An exposed hydrophobic patch bordered by polar and charged groups poses a double problem: a binder must cover the greasy side chains while satisfying their neighbors. Here that surface belongs to an anti-sigma factor antagonist.

Target sequence: MTDPTLTATRRTHAGGATVLAVAGELDHHTAPELTRLIQEEPFGPALPVLIDLSGLTYCDSTGITVLIGADRQAREAGAPLVLVGVTADQMHVFRIIGLDQLFTFQPTVEDAIEALRA

Starting 70-residue minibinder: SKPKEESEEEEFKRIIKMAKRFKKSLRENIENGNFPNEDFNKETYEELDKLFDKRFKKFIEKYEKKLKKQ

Every structure below, and every gain, loss or tie, is computed rather than measured. Each trial modifies the best design so far, called the reference, and is compared with it. Changes are always in the binder.

## Trial 1

Problem: In helix 2, L48 grazes target S61 and I97, while F52 rests against target I96 and I97. Does L48Y+F52N improve predicted binding, or is it a liability?

Solution: It's a severe liability. No reliable complex emerges. Polar asparagine probably suits the isoleucines poorly, though tyrosine's bulk could also contribute.

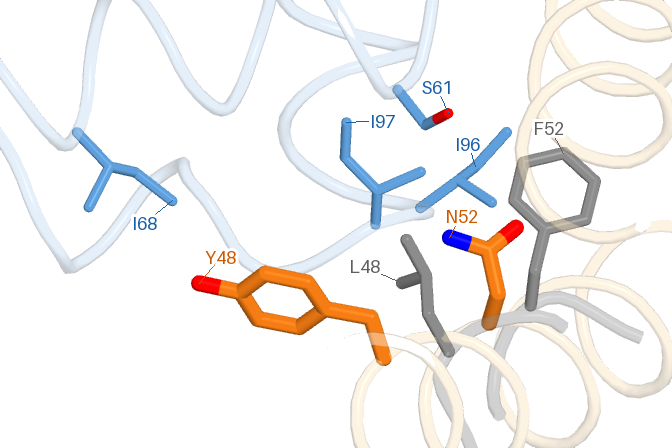
L48Y+F52N near target S61, I68, I96 and I97, with old side chains gray, new ones orange and target residues blue. Throughout, dashed lines are the polar contacts of just the one model drawn; the text follows the consensus of the predictions, so the two can differ.

## Trial 2

Problem: I15 in helix 1 contacts target D89 and H92, and L48 grazes target S61 and I97. Should I expect I15L+L48I to leave binding intact, or change it?

Solution: Expect a large change for the worse. L15 retains only H92, and I48 brushes target T65. Both remain hydrophobic, so altered branching at either position may be responsible.

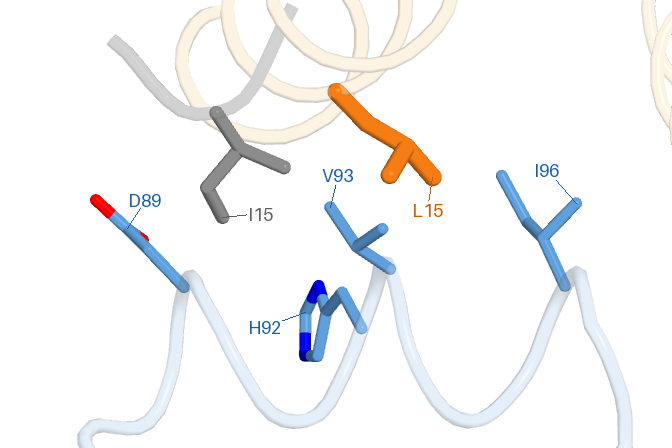
I15L near target D89, H92, V93 and I96.

## Trial 3

Problem: I15 touches target D89 and H92. In helix 2, R55 contacts target I96 and hydrogen-bonds to the I97 backbone. So if I introduce I15E+R55L, does predicted binding go down?

Solution: Yes, it drops sharply, leaving no dependable pose. Glutamate may repel D89, and leucine cannot make arginine's hydrogen bond, but their effects aren't separated.

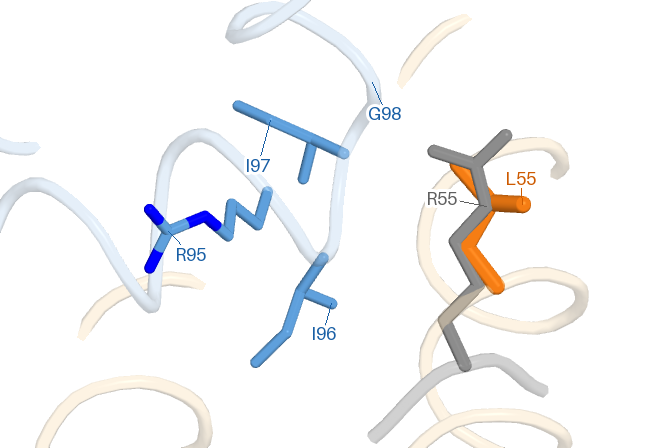
R55L near target R95, I96, I97 and G98.

## Trial 4

Problem: F22 in helix 1 nestles against target D60, S61, I64 and I97, and loop residue N34 touches target H28. Does F22Y+N34S help or hinder modelled binding?

Solution: It hinders. Y22 keeps those partners, but S34 loses H28. Binder R21 also loses its polar bonds to target E25 and Y58. Either change could be responsible.

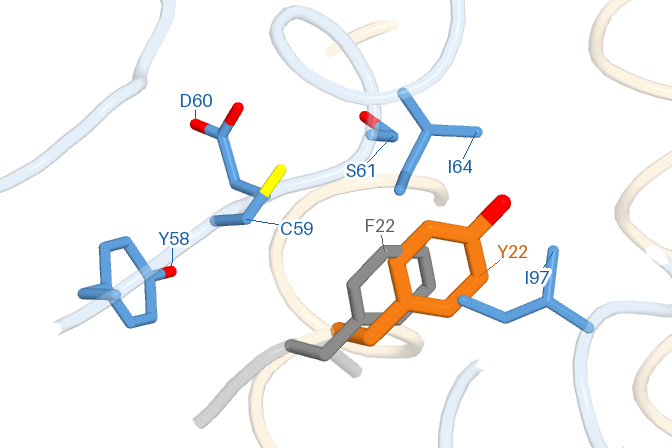
F22Y near target Y58, D60, S61, I64 and I97.

## Trial 5

Problem: F22 touches target D60, S61, I64 and I97. Should I expect F22Y alone to preserve binding, or change it?

Solution: Expect a change for the worse. Y22 loses I64 here. Since both tyrosine variants fall behind, with or without that contact, the hydroxyl probably fits this partly hydrophobic spot poorly.

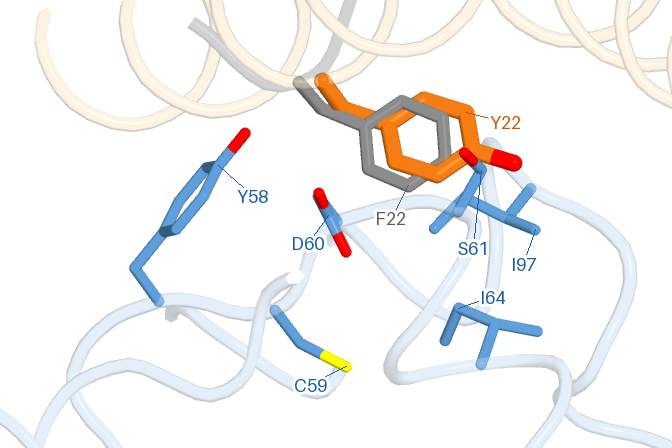
F22Y beside target D60, S61, I64 and I97.

## Trial 6

Problem: In helix 1, E11 lies near the similarly charged target D89, and I15 contacts target D89 and H92. If I introduce E11Q+I15V, does predicted binding go down?

Solution: No, it goes up, and both changes enter the reference. Q11 hydrogen-bonds to D89, while V15 keeps both contacts. Replacing repulsion with a hydrogen bond plausibly helps, although neither change is tested alone.

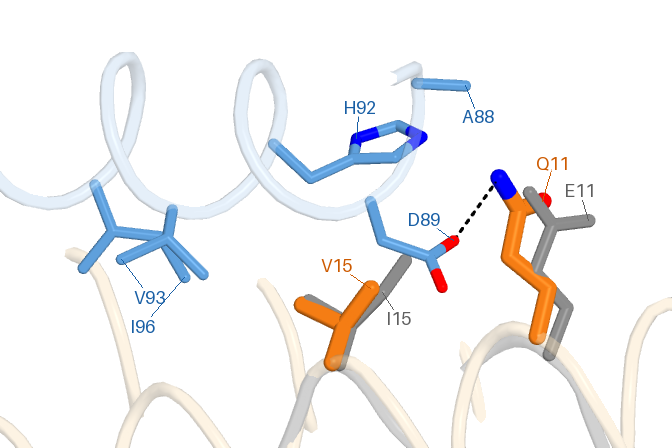
E11Q+I15V near target D89, H92 and V93.

## Trial 7

Problem: In helix 2, Y45 skims target S61, T62 and T65, and F59 leans on target I96. Does Y45R+F59L improve computed binding, or is it a liability?

Solution: It's a major liability. Both replacements keep their contacts, but binder P36 loses target T65 and binder F56 loses target I96. Removing the rings may loosen the surrounding packing.

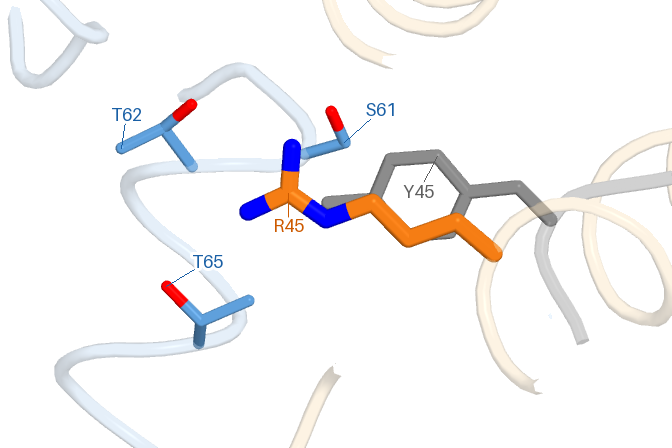
Y45R near target S61, T62 and T65.

## Trial 8

Problem: Loop residue D39 forms a salt bridge with target R72. Should I expect D39P to leave binding intact, or alter it?

Solution: Expect weaker binding. P39 touches R72 but cannot pair with its charge. Binder N37 gains a hydrogen bond to target T65 as binder P36 loses contact there, suggesting that proline also reshapes the loop.

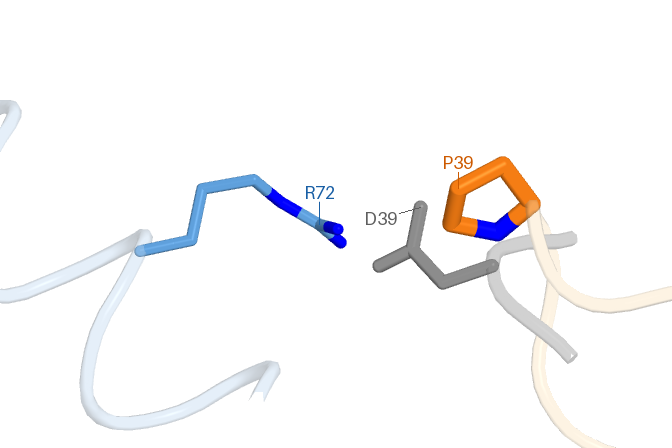
D39P near target R72, with the old binder laid onto the new pose.

## Trial 9

Problem: F59 rests against target I96. So if I introduce F59Y, does modelled binding fall?

Solution: No, it rises, and F59Y joins the reference. Y59 keeps I96 and also reaches target H92. Tyrosine likely suits this boundary by preserving the ring while offering a polar tip near histidine.

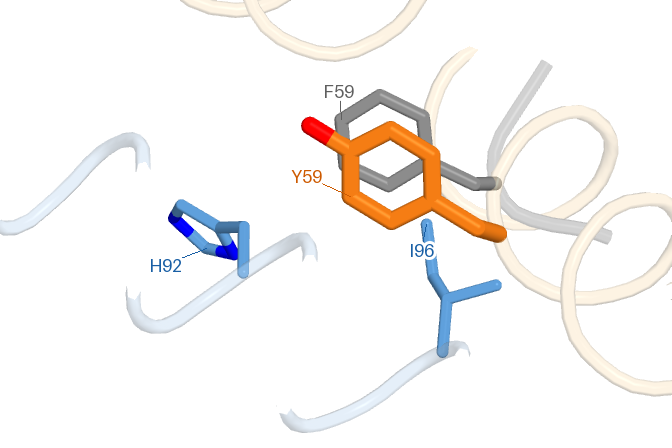
F59Y near target H92 and I96.

## Trial 10

Problem: F56 in helix 2 also contacts target I96. Is F56L an improvement or a liability for predicted binding?

Solution: Neither; it's about neutral, and the reference keeps F56. L56 still covers I96, although binder L26 loses target S61. A smaller hydrophobic side chain apparently suffices here.

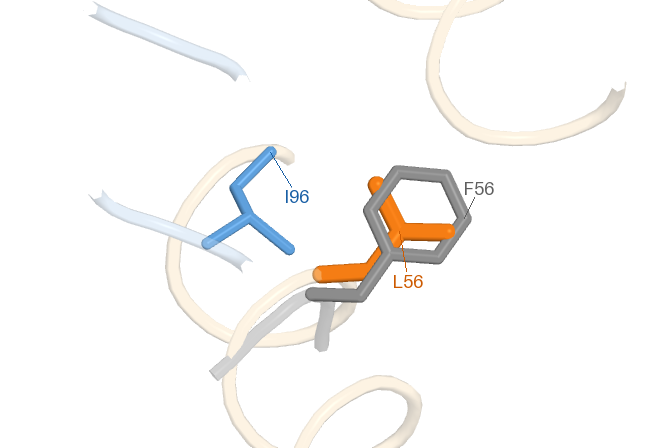
F56L beside target I96.

## Trial 11

Problem: Loop residue F40 lies against target T65 and I68. Should I expect F40L to leave binding intact, or change it?

Solution: Expect a change for the worse. L40 keeps only T65, and binder R55 loses its hydrogen bond to target I97. Leucine probably covers this surface less fully than the broad ring.

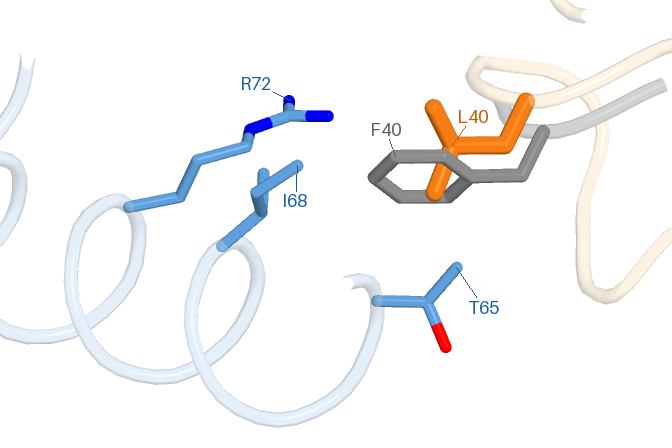
F40L near target T65, I68 and R72.

## Trial 12

Problem: R21 in helix 1 forms a salt bridge with target E25, lies against target Y58 and hydrogen-bonds with it through backbone. If I introduce R21I, does predicted binding go down?

Solution: Yes, steeply. I21 touches Y58 but makes neither polar bond, and binder S25 switches its hydrogen bond from target D60 to the S61 backbone. Packing alone apparently cannot replace arginine's polar interactions.

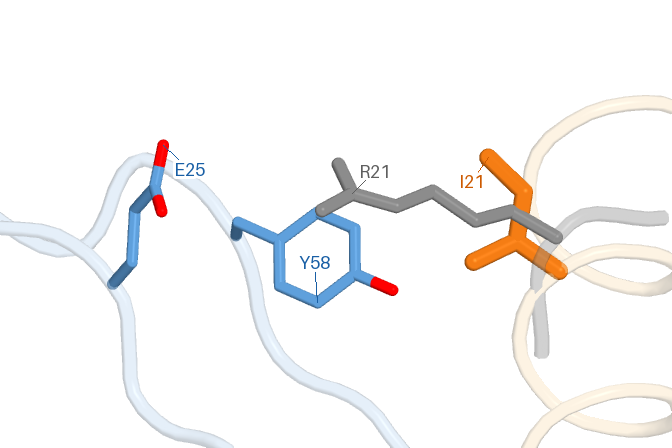
R21I near target E25 and Y58.

## Trial 13

Problem: F52 covers target I96 and I97. Does F52I improve modelled binding, or is it a liability?

Solution: It's a liability. I52 only grazes the pair, and binder R55 moves its hydrogen bond from the backbone of target I97 to that of R95. This position seems to need reach as well as hydrophobicity.

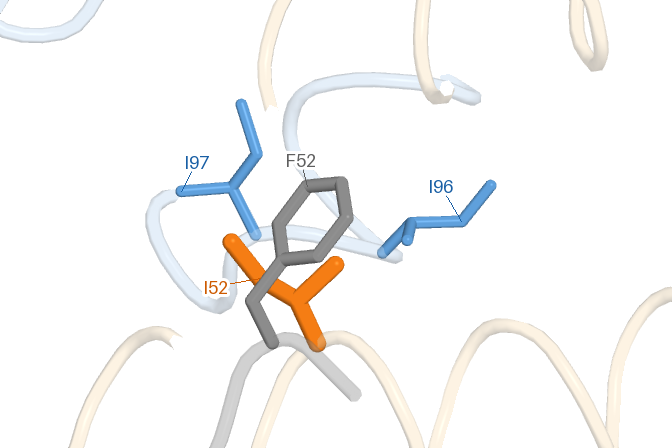
F52I near target I96 and I97.

## Trial 14

Problem: F40 contacts target T65 and I68, and F56 contacts target I96. Should I expect F40L+F56L to preserve binding, or shift it?

Solution: Expect a shift for the worse. L40 makes no lasting target contact, while L56 retains I96. The single changes point to F40L as the likelier cause.

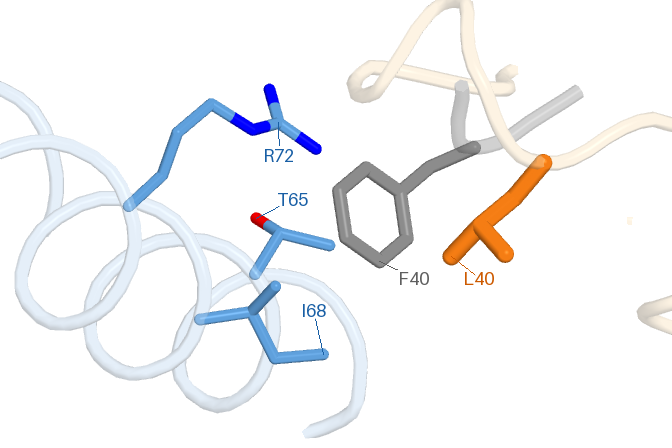
F40L beside target T65, I68 and R72.

## Trial 15

Problem: I16 in helix 1 has no consistent target contact, while F56 touches target I96. So if I introduce I16V+F56L, does computed binding go down?

Solution: Yes, it drops. V16 stays off the target and L56 keeps I96, but binder F22 loses target I64. Because F56L alone is neutral, I16V or the combination may disturb the binder's internal packing.

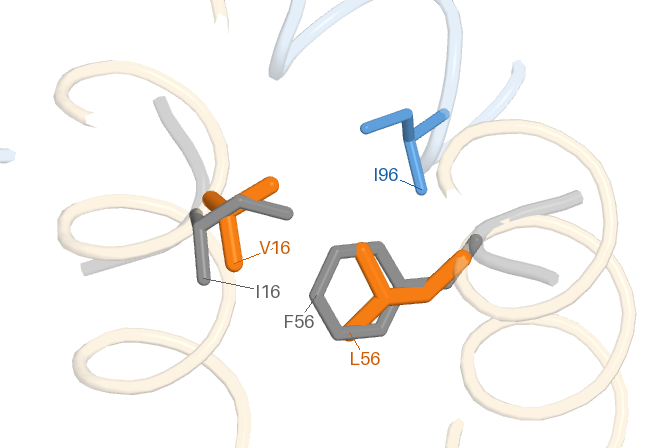
I16V+F56L with target I96.

## Trial 16

Problem: E31 in helix 1 lacks a stable target partner, while F40 contacts target T65 and I68. Does E31K+F40L help or hurt predicted binding?

Solution: It hurts. K31 finds no partner and L40 retains both, so the contacts don't explain the loss. The result does match the other F40L variants.

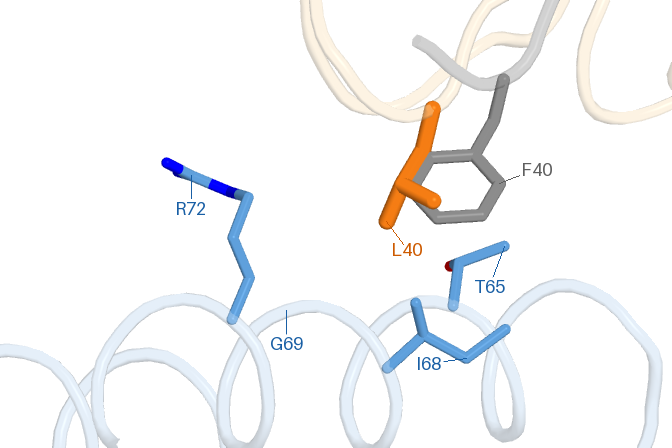
F40L near target T65, I68, G69 and R72.

## Trial 17

Problem: D39 pairs with target R72. Should I expect D39E to leave binding intact, or change it?

Solution: Expect it to stay essentially intact; the reference keeps D39. E39 preserves the salt bridge, suggesting that charge matters more than length here.

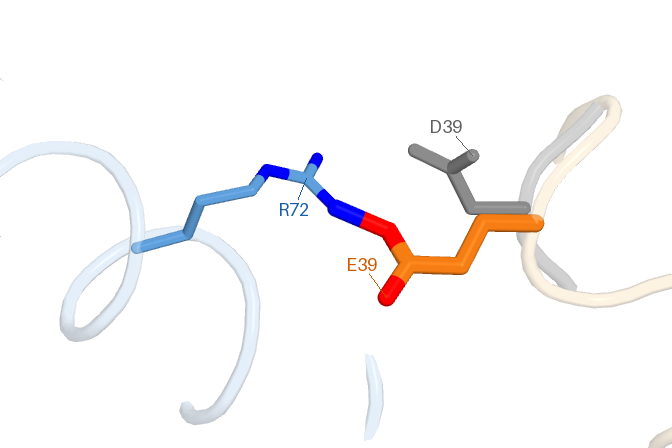
D39E beside target R72.

## Trial 18

Problem: D39 pairs with target R72, while R55 contacts target I96 and bonds to the I97 backbone. If I introduce D39K+R55Y, does predicted binding fall?

Solution: Yes, it falls a long way, and no trustworthy pose remains. Lysine may repel R72, and tyrosine may forfeit the backbone bond, but neither effect is isolated.

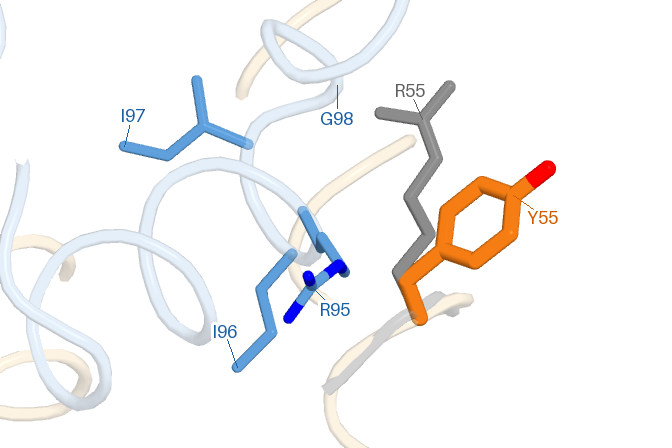
R55Y near target R95, I96, I97 and G98, with the variant laid onto the earlier design's pose.

## What this target wants

The best design carries E11Q+I15V+F59Y. It is predicted to bind far better than the start, with a confidently modelled interface.

Final sequence: SKPKEESEEEQFKRVIKMAKRFKKSLRENIENGNFPNEDFNKETYEELDKLFDKRFKKYIEKYEKKLKKQ

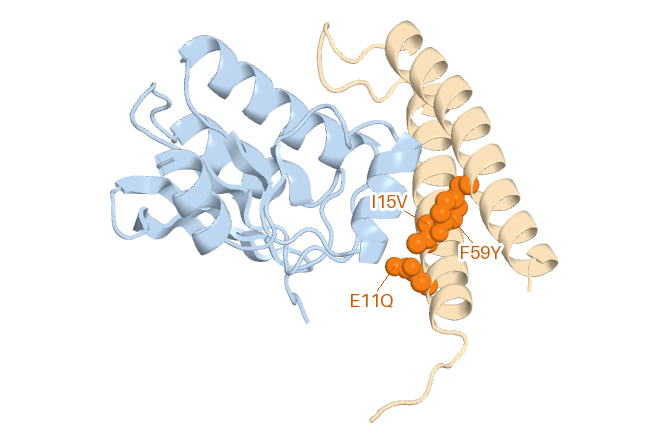
The final complex, with the target pale blue, the binder pale orange and the E11Q+I15V+F59Y side chains as orange spheres.

The predictions favor broad hydrophobic coverage: phenylalanine at binder position 22 against target I64 and I97, at 40 against target T65 and I68, and at 52 against target I96 and I97. Position 56 accepts leucine as a lone change, while 59 prefers tyrosine beside target H92.

Around that patch, they favor matched polar partners: binder R21 for target E25 and Y58, an acid at 39 for target R72, and probably R55 for the target's I97 backbone. Near target D89, neutral Q11 together with compact V15 is preferred.

They argue against shrinking the rings at 40 and 52, adding a hydroxyl at 22 or removing the salt bridges at 21 and 39, and probably against placing like charges face to face.